Designing a minibinder for a Streptomyces DUF3263 domain-containing protein

The binder covers a largely helical surface of the DUF3263 domain-containing protein from Streptomyces, where a tyrosine and several aliphatic side chains are flanked by charged residues, mostly arginines.

Target sequence: MERMEETERTARTGQPVEAEPAESAEPTQPSPSPEPRGLGTRERAVLALERRGSAGPGAKEREIRERLGLAPVRYYQLLNALLDDPRALAHDPVTVNRLRRVREARRAER

Starting binder, 67 residues: PPPLPTDAQVRDLYRELLGEPATDAIVRNADDFFDLIGIGSLRDAAEARDIVKRAFAEIAEEDRRAQ

Modelled complex:
């Protein structure tokens, strides 16, 4: 009964959310919701592959097919969608911003 | 970064590699691929053509399945 003491709901509930960038509460699982809760494992793996690079185009295609279970066409469709997804930007802003600039430059040449 | 093909260049390449004209849907699906594939995959022209041919074949197959 006393779990809901003032200590539990004290000043931490409304204010300390300011520390959201730090997000030190890793055990805080995002609640399931109809809204996107964050990137799935596949989406994170796509961004990680782009950030890391690959030993060459053959190695990249093989990794896409074998580790992600995607045809390369689907991989690049997913990647393109991720560049417009604010969750991807929040997850890996360096990679997303770099790839957005490449995409923009290429579209401008068309 | 290497230049991205225009829609006209995509259609020309598709016809060269697949032997048939691309539909508008095929070109749209290929745009997502070409927007980003050249970032790491188009360093060797022969290898790049092989990758693109496989991608085009997959796009064409999916386009037929959507009928």
């Amino acid at each position: 009964m006393e779990r809901m003491e003032e200590t539990e709901r004290t000043a931490r509930t409304g204010q300390p959310v300011e520390a959201e960038p730090a997000e030190s509460a890793e055990p805080t699982q995002p609640s399931p919701s109809p809204e996107p809760r964050g990137l799935g494992t596949r989406e994170r793996a796509v961004l990680a592959l782009e950030r890391r690079g690959s030993a060459g185009p053959g190695a990249k295609e093989r990794e896409i097919r074998e580790r992600l279970g995607l045809a390369p066409v689907r991989y690049y469709q997913l990647l393109n969608a991720l560049l417009d997804d604010p969750r991807a930007l929040a997850h890996d802003p360096v990679t997303v911003n770099r790839l957005r600039r490449v995409r923009e430059a290429r579209r401008a040449e068309r | 970064p290497p230049p991205l093909p225009t829609d006209a260049q995509v259609r020309d390449l598709y016809r060269e590699l697949l032997g048939e004209p691309a539909t508008d849907a095929i070109v749209r699906n290929a745009d997502d691929f070409f927007d980003l594939i050249g970032i790491g995959s188009l360093r060797d022209a022969a290898e790049a053509r092989d990758i693109v041919k496989r991608a085009f074949a997959e796009i064409a197959e999916e386009d037929r399945r959507a009928q």

All structures and binding outcomes here are computed by a model, and none is measured. Each variant is compared with the baseline, the best design so far.

1. What happens if the starting binder receives D35G+I37L? Prediction: by the model, it is less likely to bind. In binder helix 2, Asp35 hydrogen-bonds to target Asn80 and pairs with target Arg107, while Ile37 rests against target Tyr76. The variant cannot be placed reliably, but glycine's lack of charge and poor helix propensity may both matter.

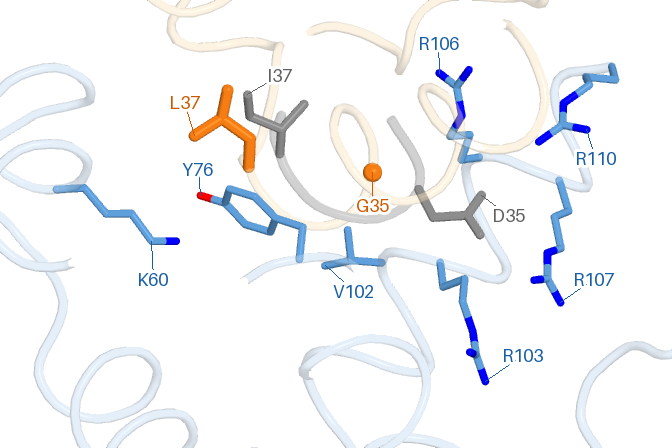
D35G+I37L near target Tyr76, Arg103 and Arg107, with old side chains gray, new ones orange and target residues blue. The close-ups each come from a single predicted structure, whose polar contacts are dashed; the text counts only contacts that most of the models share.

2. How about L4F+D35F? Prediction: the computed effect is negative. The binder's loop residue Leu4 originally leans on target Arg106, and the variant has no dependable pose. Phenylalanine at 35 cannot form a salt bridge, a plausible cost among arginines.

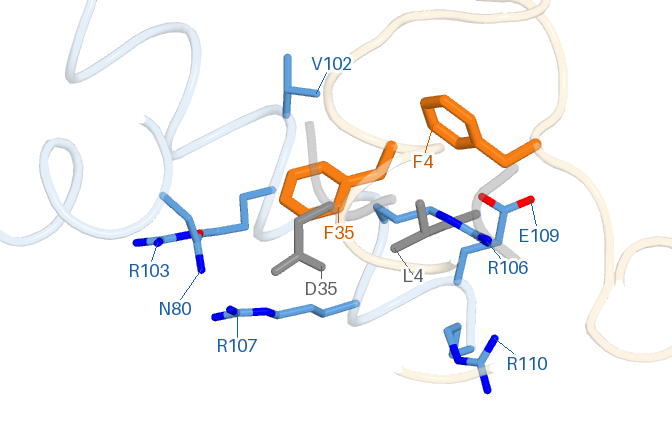
L4F+D35F beside target Asn80, Arg106 and Arg107.

3. What would you expect from D32I+D50P? Prediction: the model makes binding less likely. Binder Asp32 hydrogen-bonds to target Asn80, whereas Asp50 has no lasting contact. The new arrangement is uncertain; proline may disrupt helix 3, though the pair cannot be separated here.

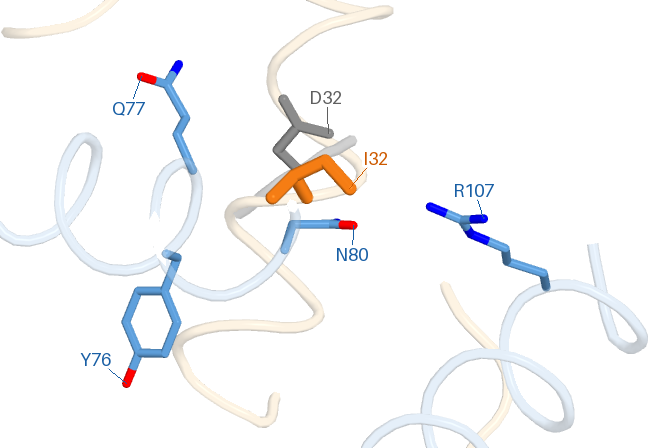
D32I, laid onto the earlier design's pose, near target Tyr76, Gln77 and Asn80.

4. Where does I37S+E62Q take us? Prediction: the modelled effect is large and positive, giving a new baseline. Binder Ser37 still touches target Tyr76, and position 62 in helix 3 trades a salt bridge with target Arg74 for a hydrogen bond to Gln77. Binder Leu4 also reaches target Glu109. A neutral amide may suit this site, but either substitution could be responsible.

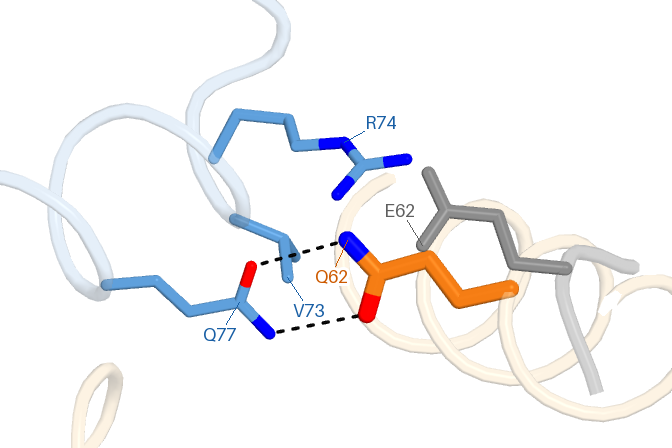
E62Q with target Val73, Arg74 and Gln77.

5. What does P1E+P2K do at the binder's tip? Prediction: the variant is far less likely to bind, by the model. The backbone hydrogen bond from binder Pro2 to target Arg106 disappears, and neither new residue keeps a contact. Rigid prolines may help position this loop.

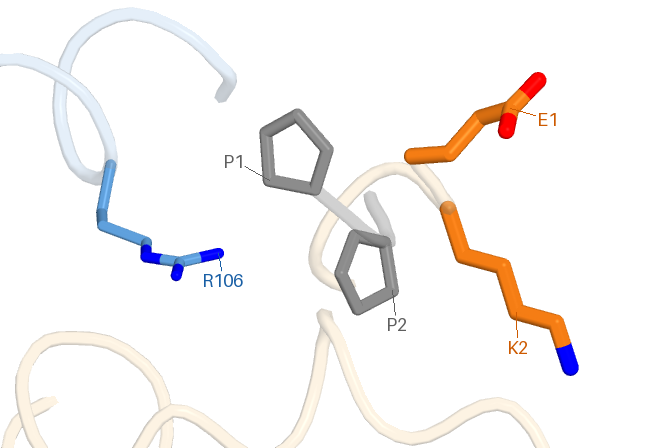
P1E+P2K and target Arg106.

6. How does R54L+E58R fare in helix 3? Prediction: the computed effect is strongly negative. Binder Arg54 pairs with target Glu61, whereas Leu54 only grazes target Val73. Position 58 keeps target Val73 but loses Ala71. The missing salt bridge and the reversed charge probably spoil the electrostatic match.

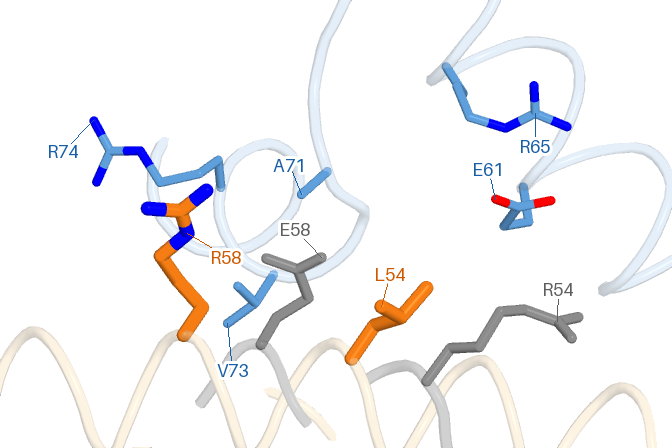
R54L+E58R among target Glu61, Arg65, Ala71 and Val73.

7. And L4Q+I59L? Prediction: binding becomes more likely in the model, and both substitutions join the baseline. Binder Gln4 loses a backbone hydrogen bond to target Glu109 but lies against Arg110 as well as Arg106 and Glu109. Leu59 in helix 3 touches target Val73, as isoleucine does. Glutamine may suit its charged neighbours, or leucine may fit more comfortably.

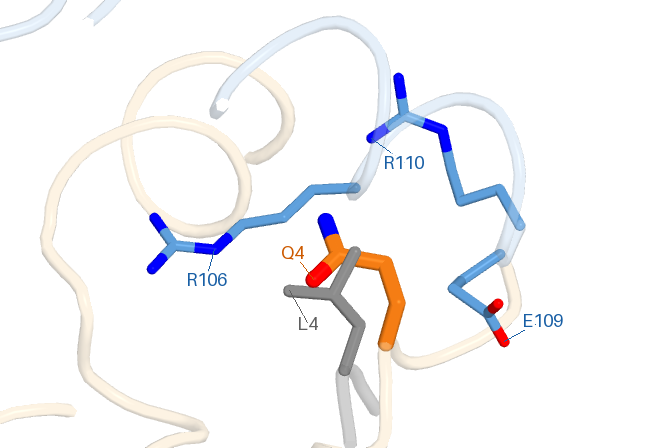
L4Q alongside target Arg106, Glu109 and Arg110.

8. What follows from Q4W+D35E? Prediction: a negative effect is expected. Binder Trp4 loses touch with target Glu109. The longer Glu35 keeps the salt bridge to target Arg107 and adds a hydrogen bond to Asn80, but gives up the bridge to Arg110. Reach may matter as well as charge.

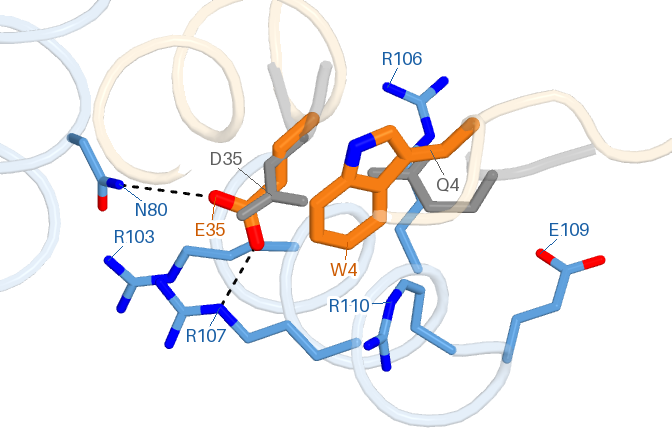
Q4W+D35E near target Asn80, Arg107, Glu109 and Arg110.

9. Which way does E47L+L59I go? Prediction: this variant is less likely to bind, by the model. Binder Glu47 skims target Pro57 and Gly58, while Leu47 has no stable partner; Ile59 still meets target Val73. These contacts explain little, though an exposed leucine or isoleucine's branching could be costly.

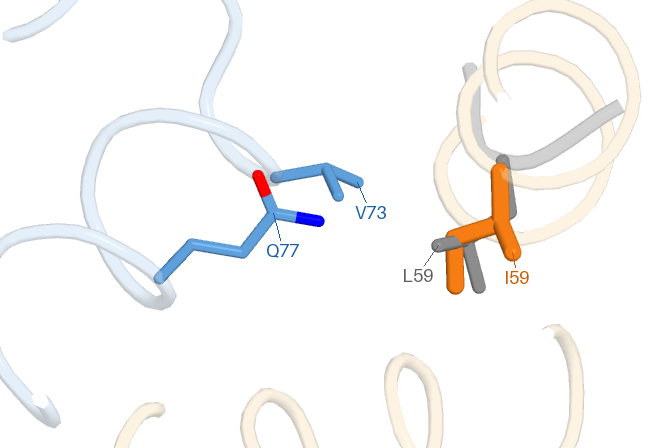
L59I with target Val73 and Gln77.

10. What comes of F34Y+D35Y? Prediction: the modelled effect is negative. Binder position 34 only brushes target Arg106 either way. Tyr35 spreads across the target's arginines and hydrogen-bonds to Arg110, but the salt bridges to Arg107 and Arg110 vanish. Broader contact apparently does not replace the charge.

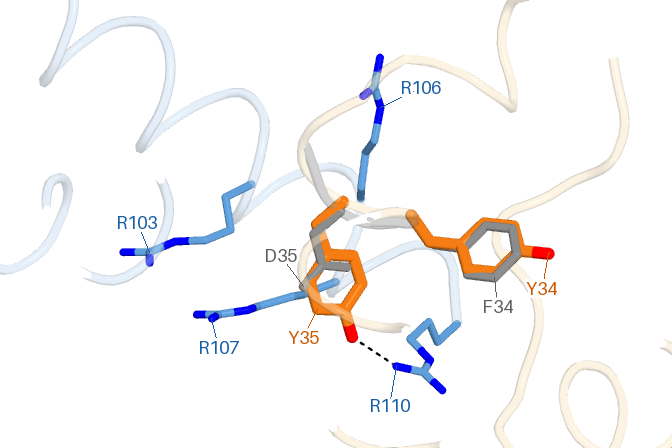
F34Y+D35Y facing target Arg103, Arg106, Arg107 and Arg110.

11. How would you judge E58V+L59N? Prediction: the model finds binding much less likely. Binder Glu58 pairs with target Arg65 and hydrogen-bonds to the backbone of Val73; valine retains only target Ala71. Binder Asn59 loses leucine's contact with target Val73. Helix 3 seems to lose both polar and hydrophobic support.

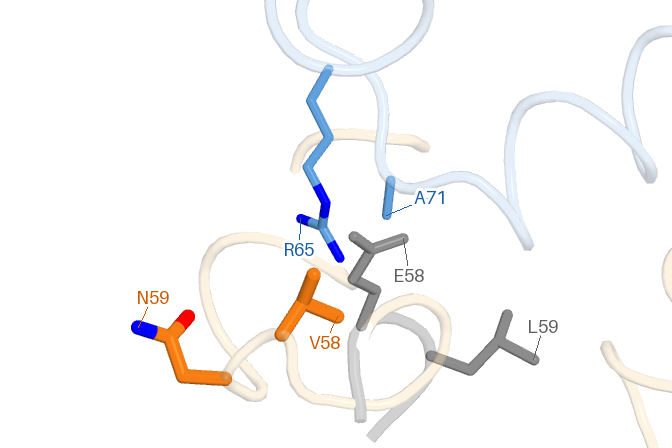
E58V+L59N near target Arg65 and Ala71, with the old binder laid onto the new pose.

12. What about Q4R+F33Y? Prediction: the computed effect is roughly neutral, so the baseline stands. Binder Arg4 adds a backbone hydrogen bond to target Glu109 but brings positive charge close to Arg110. Binder Tyr33 stays on target Tyr76 and hydrogen-bonds to Glu61. Gains and costs may cancel.

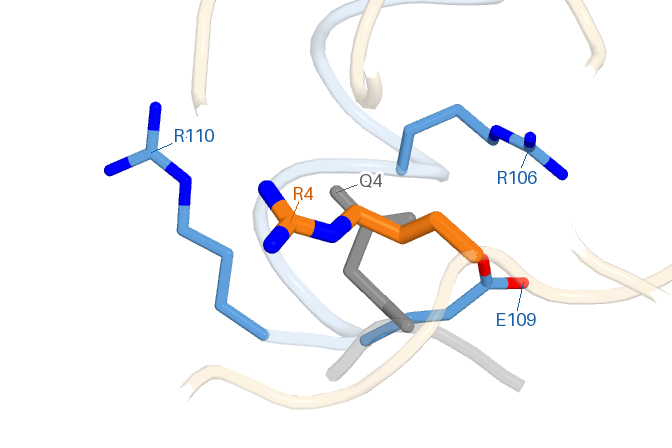
Q4R beside target Arg106, Glu109 and Arg110.

13. How does the binder respond to P5W+L59S? Prediction: the expected effect is sharply negative. Binder position 5 hardly reaches target Arg110 before or after. Ser59 still touches target Val73, but binder Glu58 loses its hydrogen bond to that residue's backbone. Serine may offer the valine too little hydrophobic surface, and removing the loop proline could also contribute.

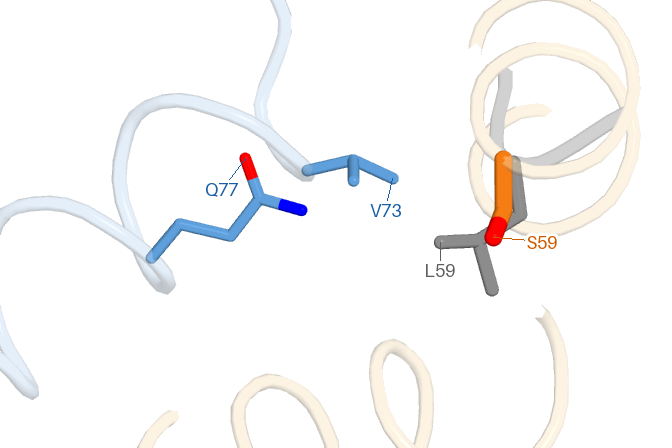
L59S next to target Val73 and Gln77.

14. What do you make of A25R+D32I? Prediction: the variant is more likely to bind, by the model, and becomes the baseline. Binder Arg25, like the alanine, makes no sustained contact. Ile32 gives up the hydrogen bond to target Asn80 yet rests against it and Tyr76, while binder Asn29 gains a hydrogen bond to target Gln77. A nonpolar side chain may better complement the tyrosine ring, which points to the proline as the problem in variant 3.

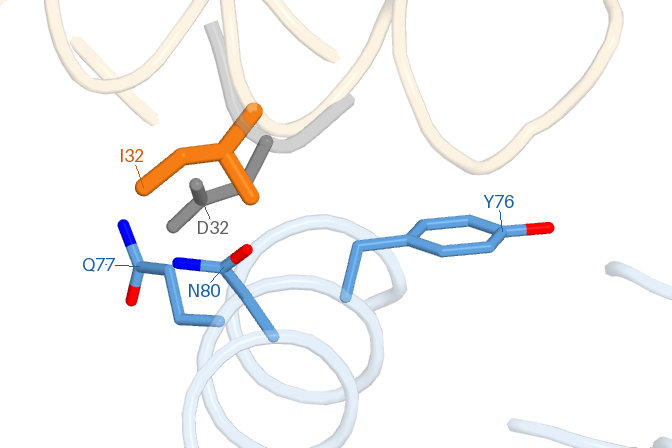
D32I with target Tyr76, Gln77 and Asn80.

15. What happens with I32D+S37T? Prediction: the model gives a negative effect. Binder Asp32 recovers its hydrogen bond to target Asn80 but leaves Tyr76, which binder Thr37 touches as serine does. Binder Asn29 loses its bond to target Gln77. This fits a preference for isoleucine at 32, although threonine may share the cost.

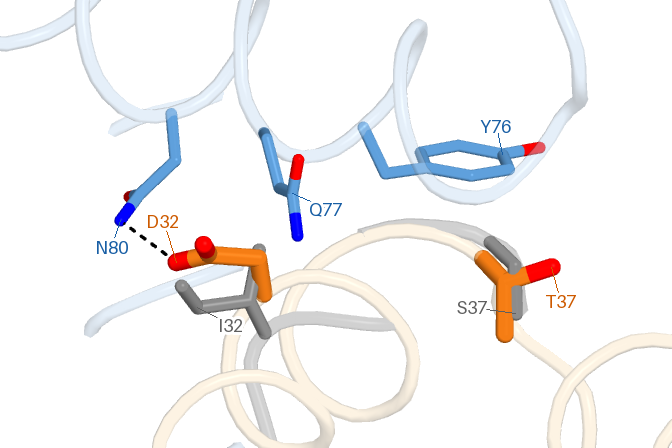
I32D+S37T around target Tyr76, Gln77 and Asn80.

16. How does D31T+L36F compare? Prediction: the modelled likelihood of binding is about the same, and the baseline stays. Binder position 31 swaps its salt bridge with target Arg110 for a backbone hydrogen bond. Binder Phe36 keeps leucine's partners and adds target Leu83. Extra hydrophobic contact may offset the lost charge.

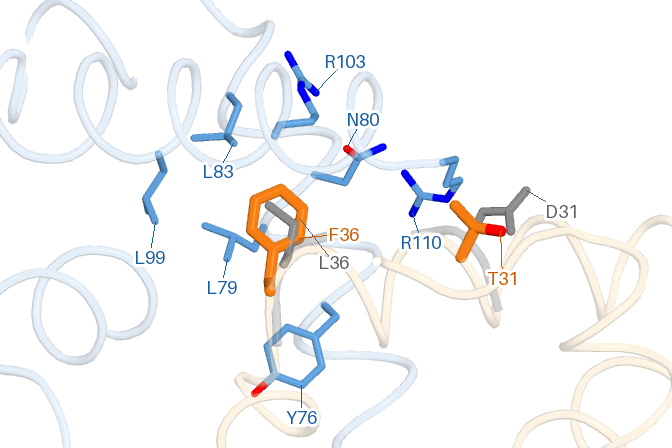
D31T+L36F among target Tyr76, Leu79, Leu83 and Arg110.

The best design overall is variant 14, carrying L4Q+A25R+D32I+S37 in place of isoleucine, together with I59L+E62Q. By the model it is far more likely to bind than the start, and its interface is confidently predicted.

Final sequence: PPPQPTDAQVRDLYRELLGEPATDRIVRNADIFFDLSGIGSLRDAAEARDIVKRAFAELAEQDRRAQ

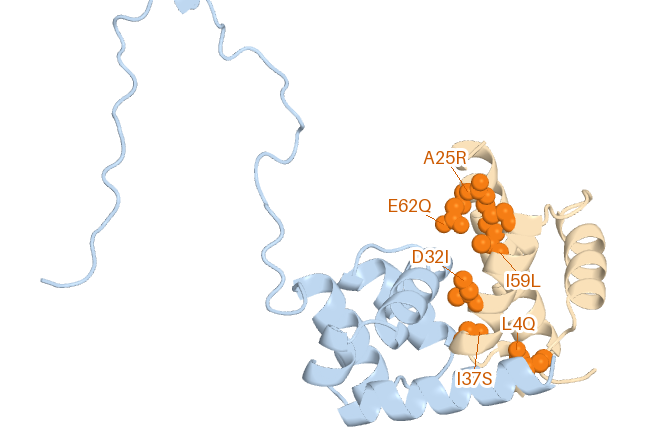
The whole final complex, with the target pale blue, the binder pale orange and side chains that differ from the start as orange spheres.

So what does this target want? Because substitutions come in pairs, preferences at single positions are inferences. On binder helix 2, the predictions favor hydrophobic Ile32, Phe33 and Leu36 around target Tyr76, with a small serine at 37. They also favor a short acid, Asp35, facing target Arg107 and Arg110.

On helix 3, they favor Arg54 opposite target Glu61, Glu58 and Leu59 against target Val73, and Gln62 hydrogen-bonded to target Gln77. In the binder's opening loop, they favor the prolines and a polar residue at 4. They argue against replacing Asp35, changing the charges at 54 and 58 together, putting a small polar side chain at 59, or placing proline within helix 3.